Side-chain swaps in a minibinder against a haloarchaeal CBS domain protein

The target is a CBS domain-containing protein from Halobacteria, and the sequence used here may be just one domain of it. The site is a largely helical surface, with nonpolar side chains bordered by polar and charged ones.

Target sequence: MMDIFVARLMSSDVRTVSPDTLVENAAQIMLEHDIGSVVVVDEENQLVGILTTTDFVKIVAEQKPKDQTPVSKYMSTNCITASAQDSIEDVAHSMIEHGFHHMPVVNDEEGVIGMITTTDLTAYLSDSSSVSISN

Starting binder, 86 residues: SEYEKVMKKLEKILKEWTDDEDDRKFLFKLFEKFAEEGFDPLDILIIFKFAKEDGMSPEKFKELVKYLIEMKREYDYDNYNIKIKQ

All structures and outcomes here come from prediction, not measurement, and real binding may differ.

At the outset, the binder's third helix lies across target Leu31, Thr53, Val57 and Val60. Its first helix reaches target Leu31 and Asp34, and its fourth meets Val60, Ala61 and Gln63. Every swap is in the binder, and each variant is compared with the parent sequence, meaning the best design up to that point.

The swap p.Leu64Phe, in the fourth helix, is predicted to impair binding. Leu64 only grazes target Val57, and with phenylalanine the binder cannot be placed reliably. There may be too little room for a ring, though so faint a contact explains little.

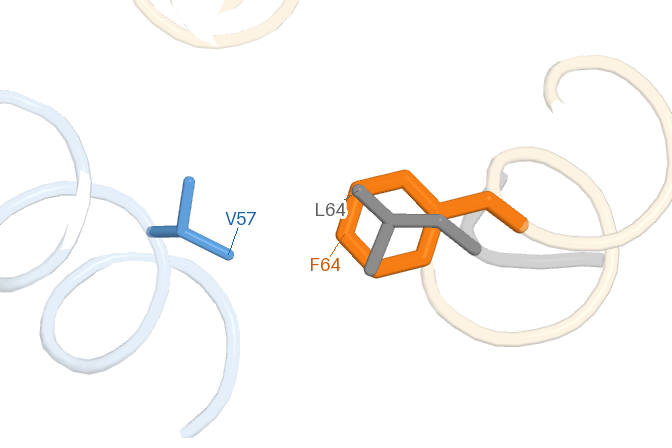
The p.Leu64Phe swap near target Val57, with the old side chain in gray, the new one in orange and target residues in blue. Here and below, any dashes link polar atoms that lie close in one sampled model; only those that persist from model to model count as bonds in the text.

In the third helix, p.Leu45Phe is predicted to be advantageous. Both residues rest against target Leu31, so the partner is unchanged, but the broader ring may cover that nonpolar side chain more fully. Phe45 joins the parent sequence.

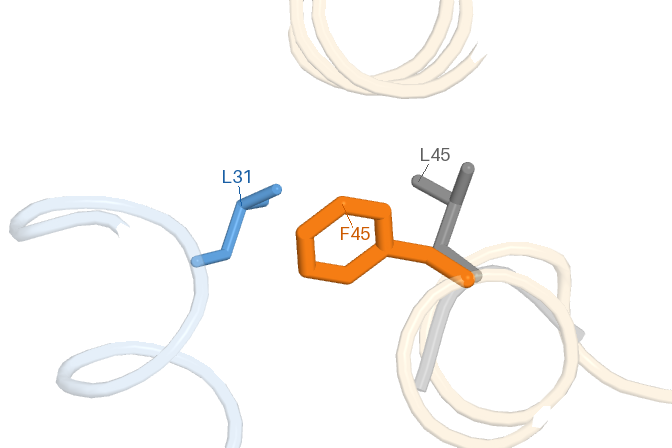
The p.Leu45Phe swap beside target Leu31.

The calculation strongly disfavors p.Leu42Lys. Leu42, a turn earlier in the same helix, sits against target Ala27, Gln28 and Leu31, whereas the lysine variant has no dependable docking. Pushing a charge into this mostly nonpolar contact probably costs too much lost hydration.

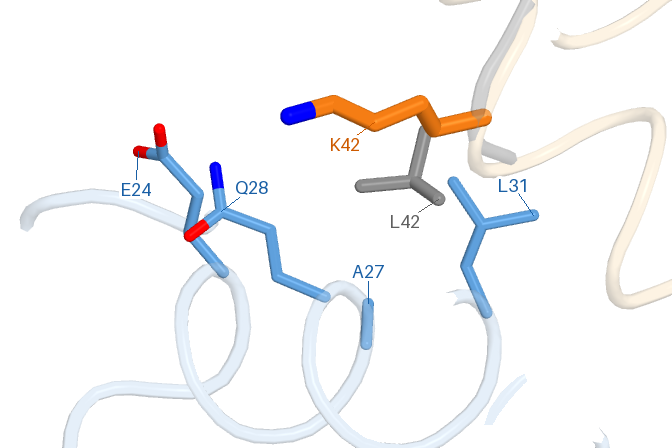
The p.Leu42Lys variant laid onto the earlier design's pose, with target Glu24, Ala27, Gln28 and Leu31.

With p.Lys72Gly, predicted binding falls sharply. Lys72 leans from the fourth helix onto target Gln63, and without it the binder's placement becomes uncertain. Glycine removes the side chain and also tends to destabilize helices, and either effect could be responsible.

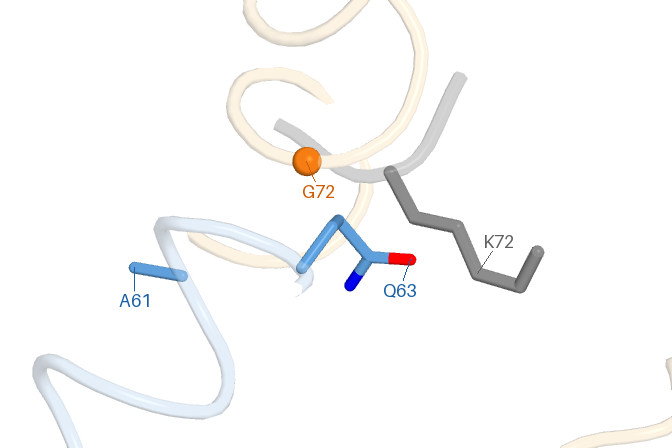
The p.Lys72Gly variant laid onto the earlier design's pose, with target Ala61 and Gln63.

The swap p.Phe50Arg is predicted to be very damaging. Phe50, in the third helix, covers target Thr53, Thr54 and Val57, while arginine yields no trustworthy complex. A long, charged side chain seems a poor match for the methyl groups of these threonines and valine.

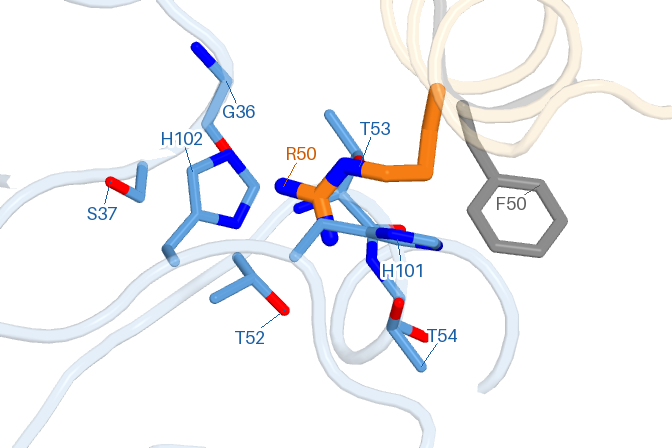
The p.Phe50Arg variant laid onto the earlier design's pose, with target residues including Thr53, Thr54, His101 and His102.

For p.Leu68Ile, the calculation gives a large loss. Leu68 in the fourth helix contacts target Ala61, and its isomer leaves the binding mode unresolved. The two are about equally hydrophobic, so shape is the likelier cause: isoleucine branches next to the backbone, where it may crowd the helix or its neighbors.

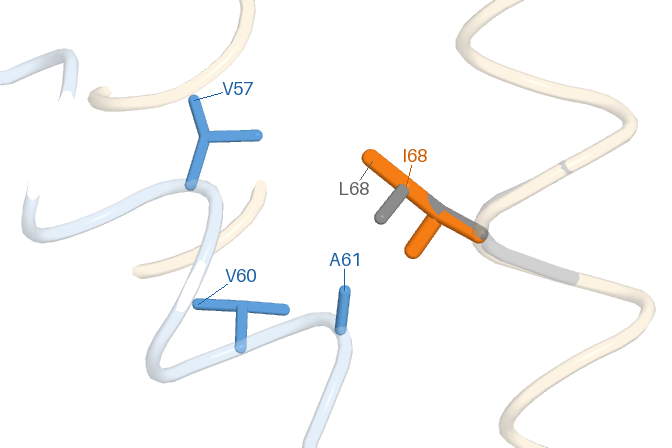
The p.Leu68Ile swap with target Val57, Val60 and Ala61.

Together, p.Asp54Asn and p.Leu64Trp are predicted to impair binding severely. Asp54, in the third helix, has no persistent target contact, Leu64 just brushes target Val57, and the variant cannot be docked with confidence. Tryptophan is suspect because phenylalanine at 64 was also disfavored, but the loss of charge at 54 may contribute.

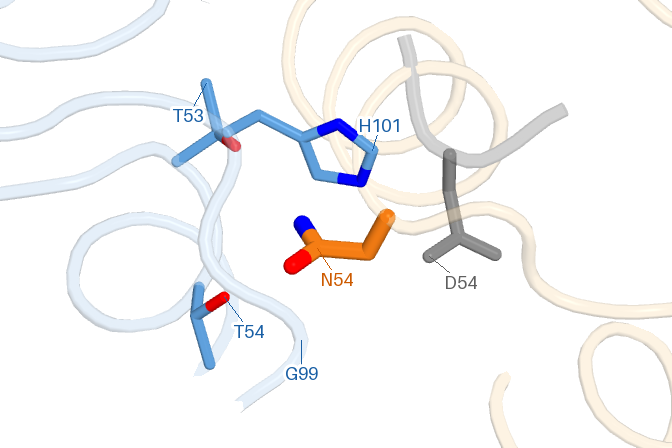
The p.Asp54Asn swap with target Thr53, Thr54, Gly99 and His101.

The loop swap p.Phe39Leu is heavily disfavored by the calculation. Phe39 lies against target Val60, and with leucine no clear arrangement of the two chains emerges. Leucine is still nonpolar, so the reach or flat face of the ring may be what counts.

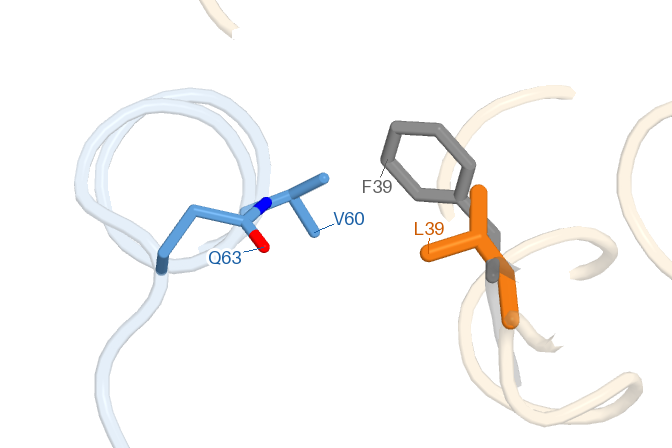
The p.Phe39Leu variant laid onto the earlier design's pose, with target Val60 and Gln63.

In the fourth helix, p.Tyr67His is predicted to be damaging. Tyr67 skims target Ala61, while histidine makes no lasting contact, and binder Lys49 picks up a contact with target Gly36. These small changes do not readily explain the loss.

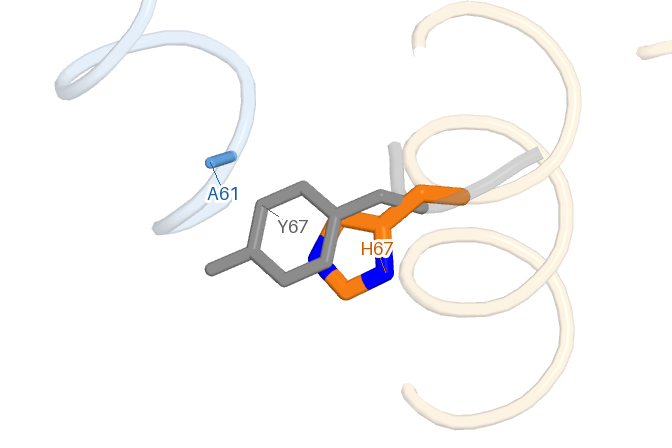
The p.Tyr67His swap near target Ala61.

A variant combining p.Val6Lys and p.Phe50Asn fares far worse in the prediction. Val6 in the first helix touches target Leu31, and Phe50 spans target Thr53, Thr54 and Val57. With both replaced, the binder has no reliable position. Each swap puts a polar group in place of a nonpolar contact, and their effects cannot be separated.

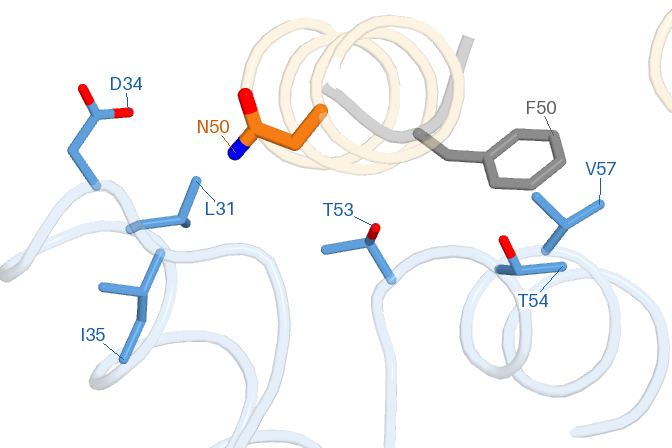
The p.Phe50Asn swap with target residues including Thr53, Thr54 and Val57.

The swap p.Lys49Met is predicted to improve binding. Lys49, in the third helix, forms a salt bridge with target Asp34 and lies against Ile35. Methionine gives up the salt bridge, keeps Ile35 and also contacts Thr53, while binder Lys9 now pairs with Asp34. An uncharged chain plausibly suits this spot better, with the acid still served from the first helix. Met49 is carried forward alongside Phe45.

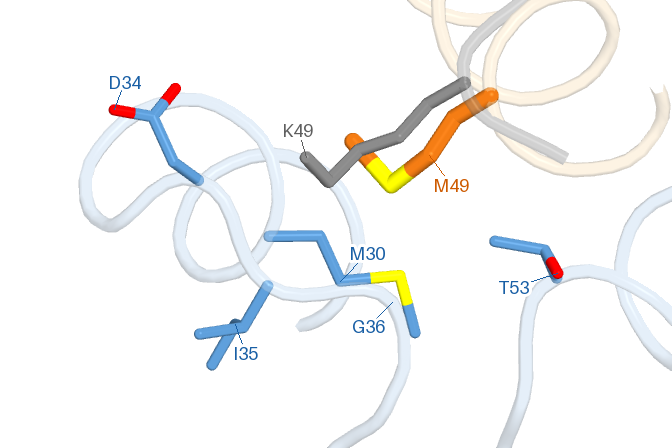
The p.Lys49Met swap with target Met30, Asp34, Ile35, Gly36 and Thr53.

Pairing p.Phe39Leu with p.Ile47Val brings a large drop in predicted binding. Leu39 fails to hold the contact with target Val60. In the third helix, Ile47 rests on target Val57 and Val60, but the shorter valine scarcely reaches Val57. Binder Lys9 also loses its hydrogen bond to the backbone of target Leu31. Since Leu39 was already very costly alone, the valine's share is unknown.

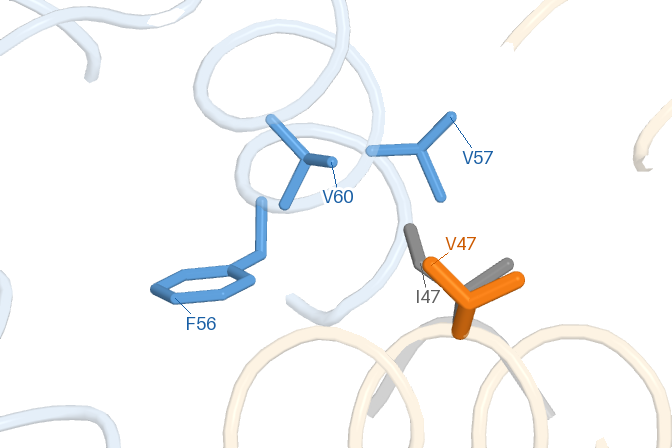
The p.Ile47Val swap with target Phe56, Val57 and Val60.

Tried alone on the parent sequence that now carries Met49, p.Phe39Leu is again predicted to be highly damaging. The ring's contact with target Val60 gives way to an uncertain docking, so the gain at 49 evidently does not make Phe39 dispensable.

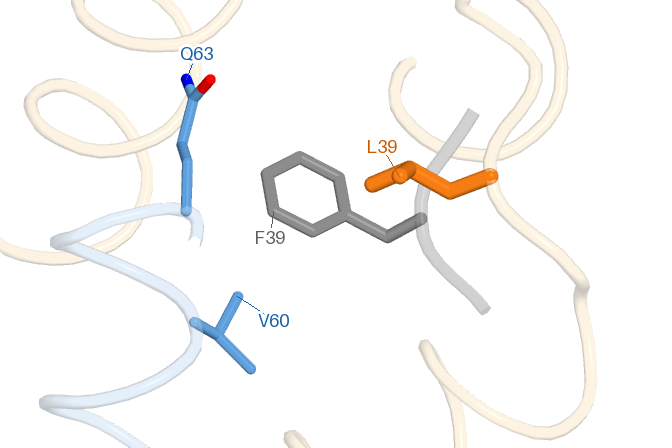
The p.Phe39Leu swap with target Val60 and Gln63.

The calculation disfavors p.Met49Gly by a wide margin. Glycine loses methionine's contacts with target Ile35 and Thr53, and the effect spreads: binder Val6 leaves target Leu31, Glu53 loses its hydrogen bond to target Thr53, and Leu68 parts from target Val60. A gap or a looser helix may unsettle the whole interface. Removing lysine's charge is thus not enough, and the position appears to need a substantial side chain.

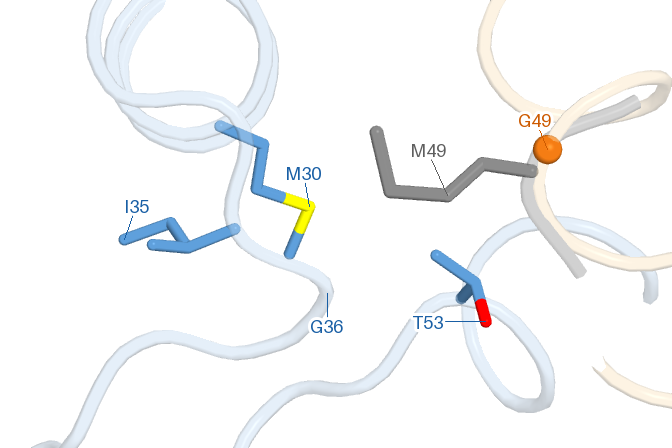
The p.Met49Gly swap with target Met30, Ile35, Gly36 and Thr53.

Made together, p.Asp54Glu and p.Met71Lys are predicted to be advantageous. Where Asp54 had no stable partner, glutamate, a methylene longer, lies against target His101 and hydrogen bonds to it. Met71 in the fourth helix lightly touches target Ala61 and Gln63, and lysine keeps only the light touch on Ala61. The new histidine contact is an appealing explanation, but neither swap is tested alone. Both enter the parent sequence.

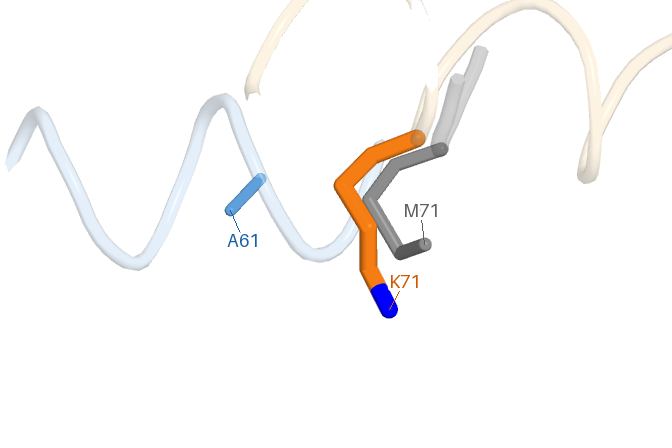
The p.Met71Lys swap near target Ala61.

The combination of p.Lys5His and p.Tyr75Thr is predicted to be tolerated, with little change. In the first helix, histidine keeps lysine's contact with target Leu31 and trades a salt bridge to Glu32 for a hydrogen bond. In the fourth, threonine meets target Gln63 as tyrosine did. Retaining the same partners may explain the even result, and the parent sequence stays as it is.

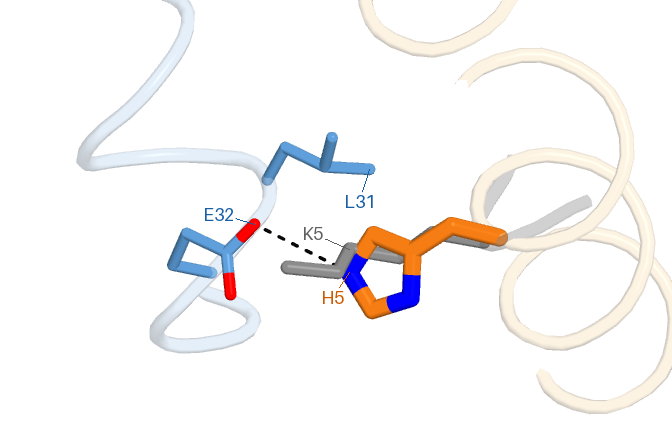
The p.Lys5His swap with target Leu31 and Glu32.

With p.Phe50His, predicted binding is about the same. Histidine covers target Thr53, Thr54 and Val57 as phenylalanine does, and adds a hydrogen bond to Thr53. Set beside the arginine result, this suggests that a flat, largely neutral ring matters more than strict hydrophobicity. Phe50 is retained.

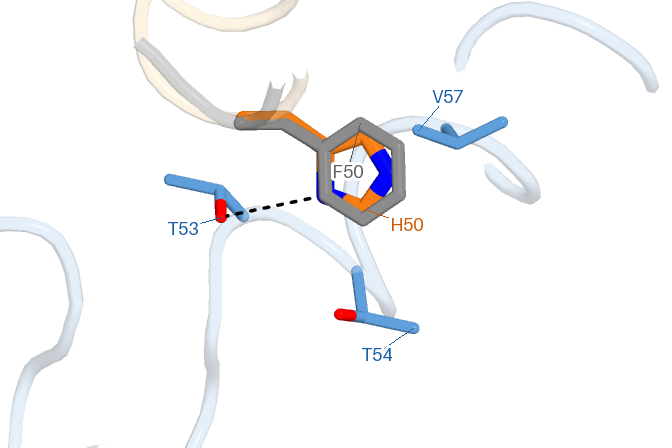
The p.Phe50His swap with target Thr53, Thr54 and Val57.

The calculation is likewise neutral on p.Leu42Ile with p.Phe50His. Isoleucine holds target Ala27 and Leu31 but drops Gln28, and His50 covers the same residues as before, this time without the hydrogen bond. Position 42 seems to accept a different nonpolar shape far more readily than a charge. Neither swap is kept.

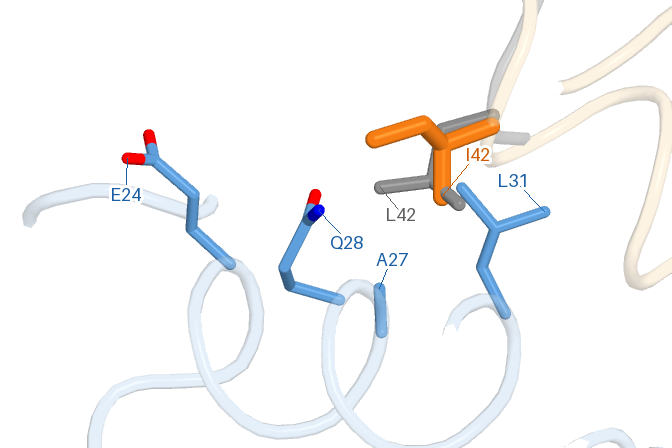
The p.Leu42Ile swap with target Glu24, Ala27, Gln28 and Leu31.

The best design overall carries p.Leu45Phe, p.Lys49Met, p.Asp54Glu and p.Met71Lys. It is predicted to bind far better than the starting binder, and its interface is modelled with confidence.

Final binder: SEYEKVMKKLEKILKEWTDDEDDRKFLFKLFEKFAEEGFDPLDIFIIFMFAKEEGMSPEKFKELVKYLIEKKREYDYDNYNIKIKQ

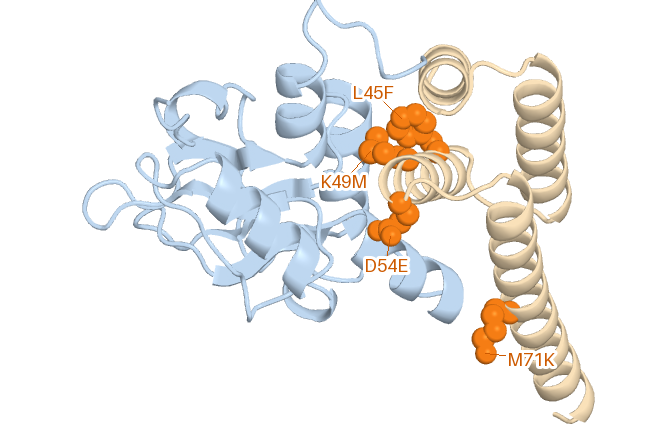
The whole final complex, with the target in pale blue, the binder in pale orange and the side chains that differ from the start as orange spheres.

For this target, the predictions favor a largely nonpolar third helix as the center of the interface. Target Leu31 is best covered by an aliphatic residue at binder position 42 and phenylalanine at 45, with Val6 alongside. Methionine at 49 suits target Ile35 and Thr53, and a ring at 50, phenylalanine or histidine, suits Thr53, Thr54 and Val57. Ile46, never varied, lies on target Met30, Thr53 and Phe56. Around target Val60 and Ala61, the predictions favor keeping Phe39 and Leu68, with Ile47 completing the contact.

Polar partners surround this center in the model. Binder Lys9 pairs with target Asp34, Asp40 and Asp43 with Lys66, and Glu53 with Thr53, while Lys72 lies along Gln63. Glu54 reaches target His101, although it is favored only as a pair with Lys71. Positions 5 and 75 appear more forgiving.

The calculations argue against positive charge at 42 or 50, glycine at 49 or 72, a bulky ring at 64 and histidine at 67. They also disfavor the seemingly mild changes to leucine at 39 and isoleucine at 68, where side-chain shape appears to matter as much as nonpolar character.